# Design review: a nanobody against an AbrB/MazE/SpoVT family protein

The target was an AbrB/MazE/SpoVT family DNA-binding domain-containing protein from Thermoprotei.

Target sequence: MASGVKPRRGSRGLPIETLPYKVRIYSNNQVLVPARLVRKLGIQNLRYAVVRIRIQDSVYTLHVKLLRTKYTDSRQFTIPKEIREKHGLSTNSEVEILDIGPPESPSQQATGSGAPG

Starting nanobody, numbered sequentially rather than by an antibody scheme: QVQLVESGGGLVQPGGSLRLSCAASGFTLSVLTMGWFRQDPGKEREFVAALKKDGGSTAYADSVKGRFTISRDNAKNTLYLQMNNPKPEDTAVYYCARGRAFLTTYSPSRFFYWGQGTQVTVSS

All structures and binding effects described here were predicted by computation; none was measured.

## CDR3 and CDR1 along the target's strands

With R100W in CDR3, the binder's predicted hold on the target tightened, and the variant became the working design. Arginine had rested against target V50 and D99 and hydrogen-bonded to the V50 backbone. Tryptophan gave up that bond but kept the packing and extended it over target I100 and G101. A broad, flat ring seemed to cover these strands better than a flexible, charged chain.

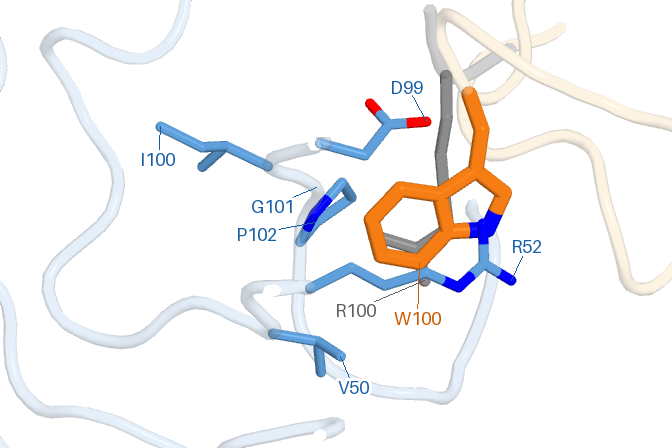
R100W beside target V50, D99, I100 and G101, with the old side chain gray, the new one orange and target residues blue. The close-ups each come from a single predicted structure, whose polar contacts are dashed; only those that persist from model to model count as bonds in the text.

The next step, L32R in CDR1, brought a large predicted loss in complex formation and was dropped. Leucine had lain against target L41. Arginine kept that contact and added a salt bridge to target D99 and a hydrogen bond to the target I100 backbone, but the binder shifted and its A101 left target L19. The new bonds probably could not repay the displacement and the cost of placing a charge against a nonpolar surface.

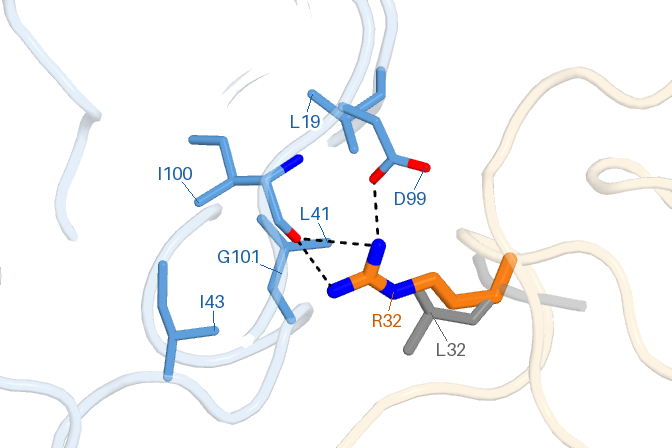
L32R among target L19, L41, D99 and I100.

Once W100K was in the sequence, computed affinity was lower, so tryptophan stayed. Lysine still touched target D99 and G101 but lost V50 and I100. Like arginine, it formed no salt bridge with D99, suggesting that coverage mattered more here than charge.

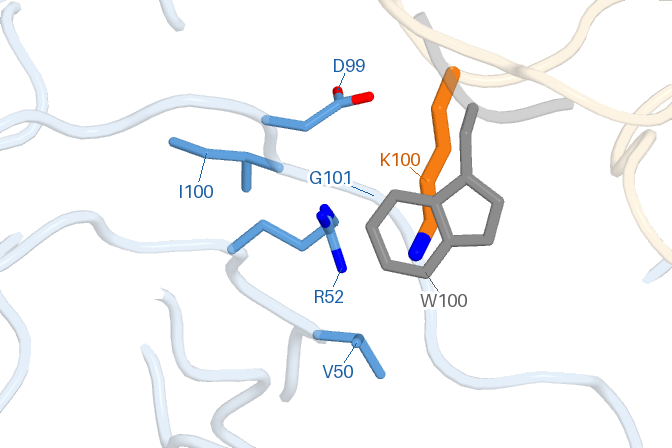
W100K with target V50, D99, I100 and G101.

The binder bearing F102N in CDR3 was predicted to stick about as well as the working design, which kept phenylalanine. The ring had covered target L19 and P20. In a shifted pose, asparagine instead hydrogen-bonded to the backbone of target L98, while its own main chain kept the bond to target D99. The polar gain may have offset the lost packing.

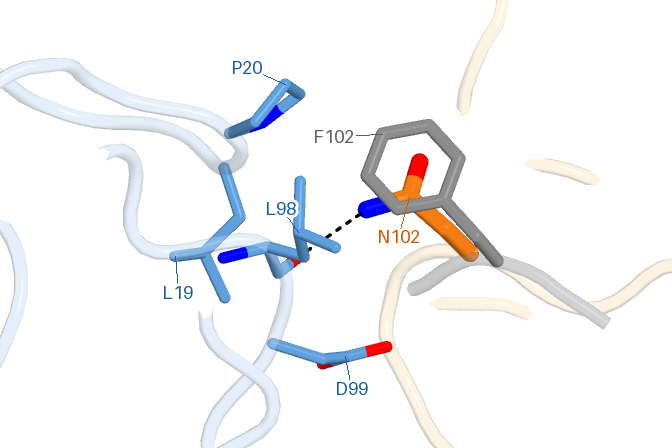
F102N with target L19, P20, L98 and D99.

## The base of CDR3 and CDR1 at the target's helix

Versus the working design, the R98L variant was predicted to be a far weaker binder and was set aside. Arginine, at the base of CDR3, had donated a hydrogen bond to the backbone of target L41, at the end of a helix. Leucine's side chain could not make that bond and found no lasting contact in its place.

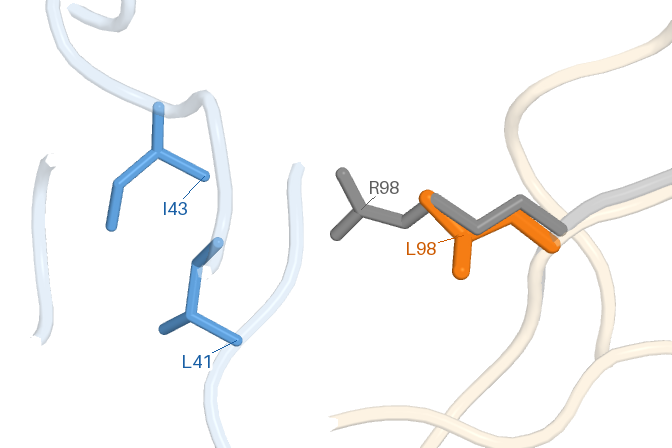
R98L near target L41 and I43.

With R98Y, the modelled hold loosened greatly, and arginine again stayed. The variant could not be placed reliably on the target, so what replaced the bond to target L41 was unknown. The ring may have been too bulky for the base of the loop.

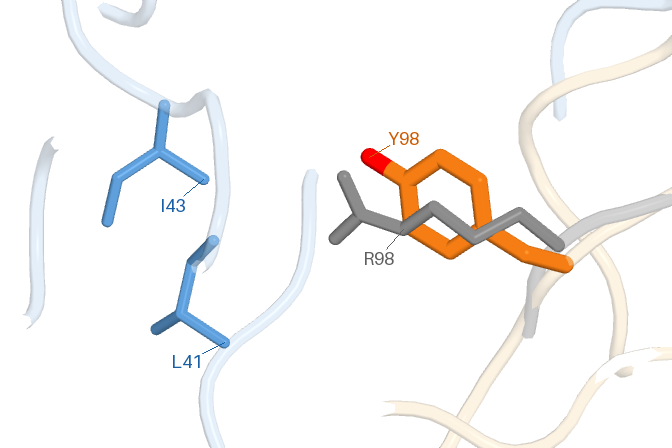
R98Y laid onto the earlier design's pose, near target L41 and I43.

The CDR1 swap V31F made little difference to predicted complex formation and was not kept. Valine had touched target K40, and phenylalanine reached target T18 as well. However, the binder moved and its A101 lost contact with target L19, which may have cancelled the benefit.

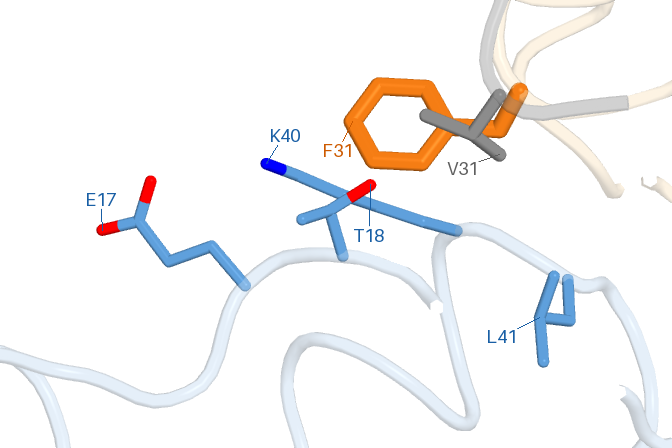
V31F with target E17, T18, K40 and L41.

Once V31L was in place, predicted affinity was higher, and the swap joined R100W in the working design. Leucine kept valine's contact with target K40 and added target T18, without the shift or lost contact seen with phenylalanine. It appeared long enough to span helix and loop, yet small enough to leave its neighbours seated.

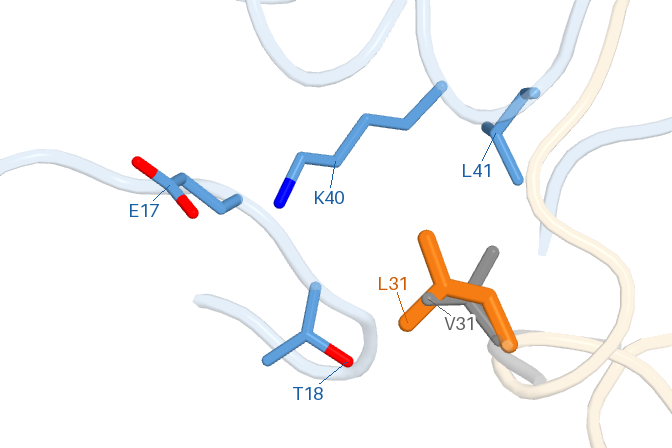
V31L with target E17, T18, K40 and L41.

The binder bearing R98A was predicted to stick better than the working design, and alanine was carried forward. Arginine's bond to target L41 disappeared, and alanine made no stable contact itself. The binder resettled, however: its L31 met target L41, and its Y113 hydrogen-bonded to the backbones of target L41 and G42. Losing arginine's bond therefore could not alone explain the leucine and tyrosine results. A small side chain probably allowed a rearrangement that those larger ones did not.

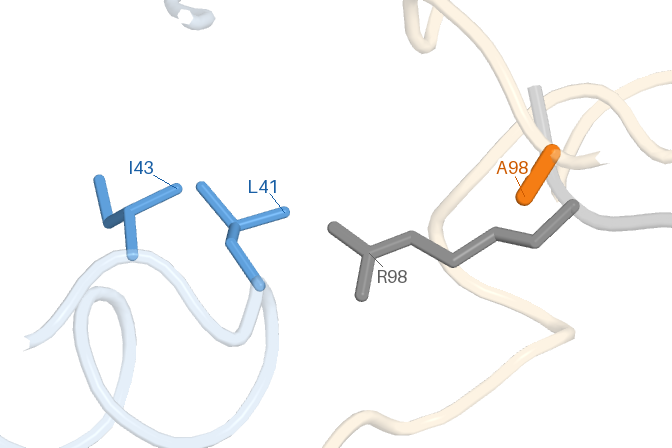
R98A near target L41 and I43.

## The outer part of CDR3 and the CDR2 loop

Against the working design, the P108L variant was predicted to be about an equal binder, and proline stayed. Neither residue at this CDR3 position engaged the target consistently, so although the pose moved, the added hydrophobic surface had no evident partner.

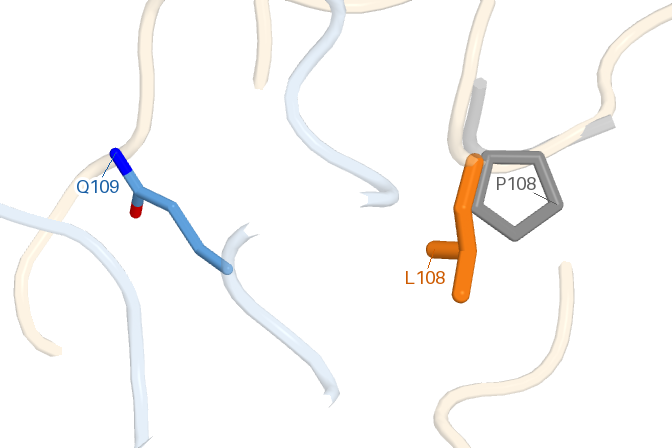
P108L with target Q109.

With G56S in CDR2, the computed hold was essentially unchanged, and glycine was retained. The binder shifted, but serine, like glycine, made no persistent contact with the target.

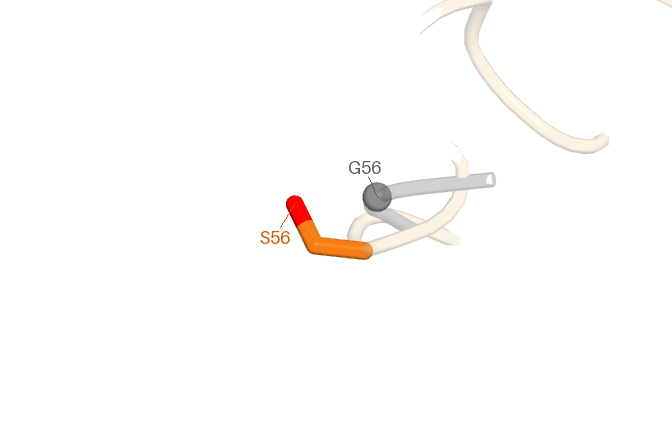
G56S, with no target residue close enough to be drawn.

The K53G swap, also in CDR2, meant a predicted loss in complex formation and was discarded. In the working design, lysine hydrogen-bonded to target T18 and to the backbone of target L19. Glycine removed those bonds and the pose changed, suggesting that the long donor side chain had tethered CDR2 to this target loop.

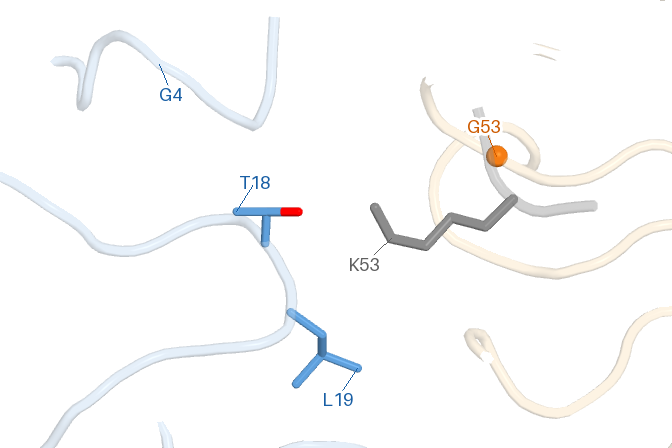
K53G with target G4, T18 and L19.

## CDR1 around the end of the helix

Once F27W was introduced, expected affinity was lower, so phenylalanine stayed. Either ring leaned on target L41, but with tryptophan the neighbouring binder T28 no longer nestled against target K40. The larger ring probably disturbed the local fit of CDR1.

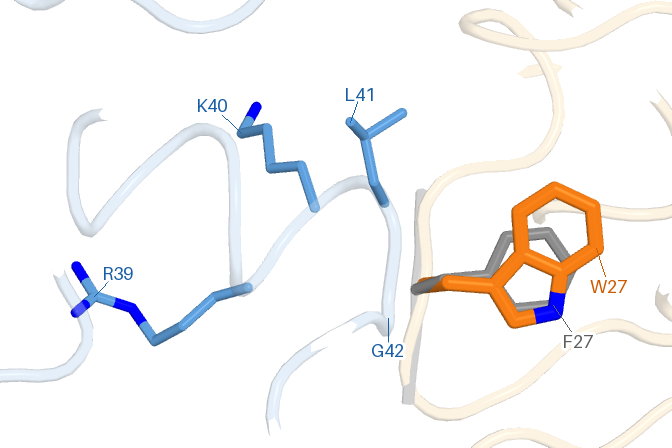
F27W with target R39, K40, L41 and G42.

The binder carrying L31E was modelled as sticking about as well as the working design, which kept leucine. Leucine had contacted target T18, K40 and L41. Glutamate stayed against K40 and hydrogen-bonded to T18, but in the altered pose both it and binder F27 lost target L41. Polar contact apparently made up for nonpolar contact, although no salt bridge to K40 appeared.

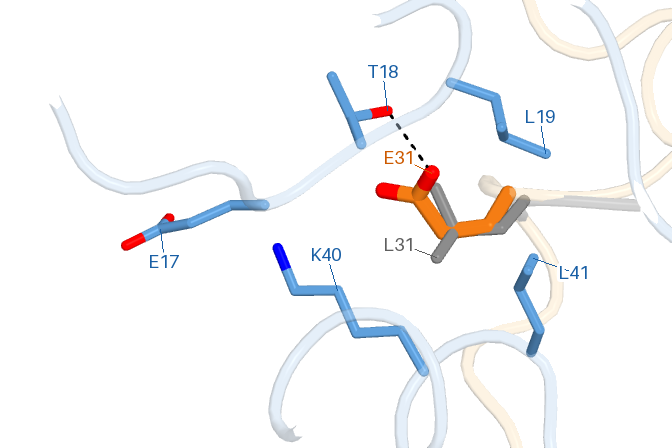
L31E with target T18, K40 and L41.

Compared with the working design, the G26H variant was predicted to bind about equally well and was not adopted. The pose moved, but histidine, like glycine, only grazed target R39 and G42.

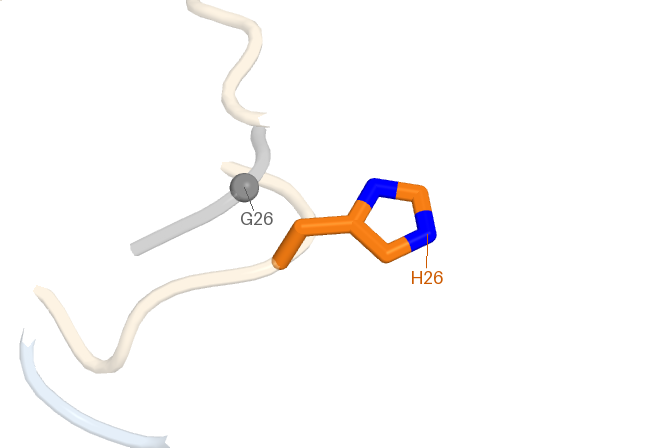
G26H, shown without any target residue.

## The interface as a whole

The best design combined V31L, R98A and R100W. It was predicted to bind far better than the starting nanobody, and its interface was modelled with confidence.

Final sequence: QVQLVESGGGLVQPGGSLRLSCAASGFTLSLLTMGWFRQDPGKEREFVAALKKDGGSTAYADSVKGRFTISRDNAKNTLYLQMNNPKPEDTAVYYCAAGWAFLTTYSPSRFFYWGQGTQVTVSS

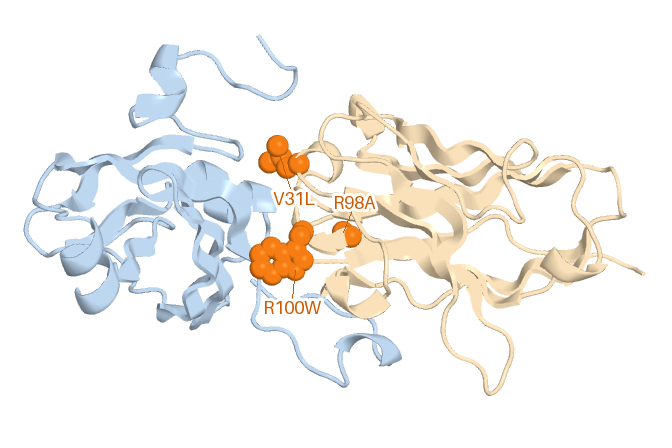
The final complex, with the target pale blue, the binder pale orange and the V31L, R98A and R100W side chains as orange spheres.

On the target's strands, the predictions favored a broad aromatic at binder position 100, covering target V50 and D99 through G101, over arginine or lysine. The main chain at binder positions 101 and 102 bonded to target D99, with phenylalanine or asparagine serving about equally at 102, and binder F112 rested on target P102.

Around target K40 and L41, they favored a nonpolar CDR1 face of F27, L31 and L32, though glutamate was tolerated at 31. Binder T28 bonded backbone to backbone with target K40. Alanine was preferred at binder position 98, apparently letting binder Y113 reach the backbone of target L41 and G42. At the target's T18 and L19 loop, the predictions favored keeping binder K53 as a hydrogen-bond donor.

They disfavored arginine at binder position 32 despite its salt bridge, leucine or tyrosine at 98, tryptophan at 27 and glycine at 53. The swaps tried at the peripheral binder positions 26, 56 and 108 offered no predicted advantage.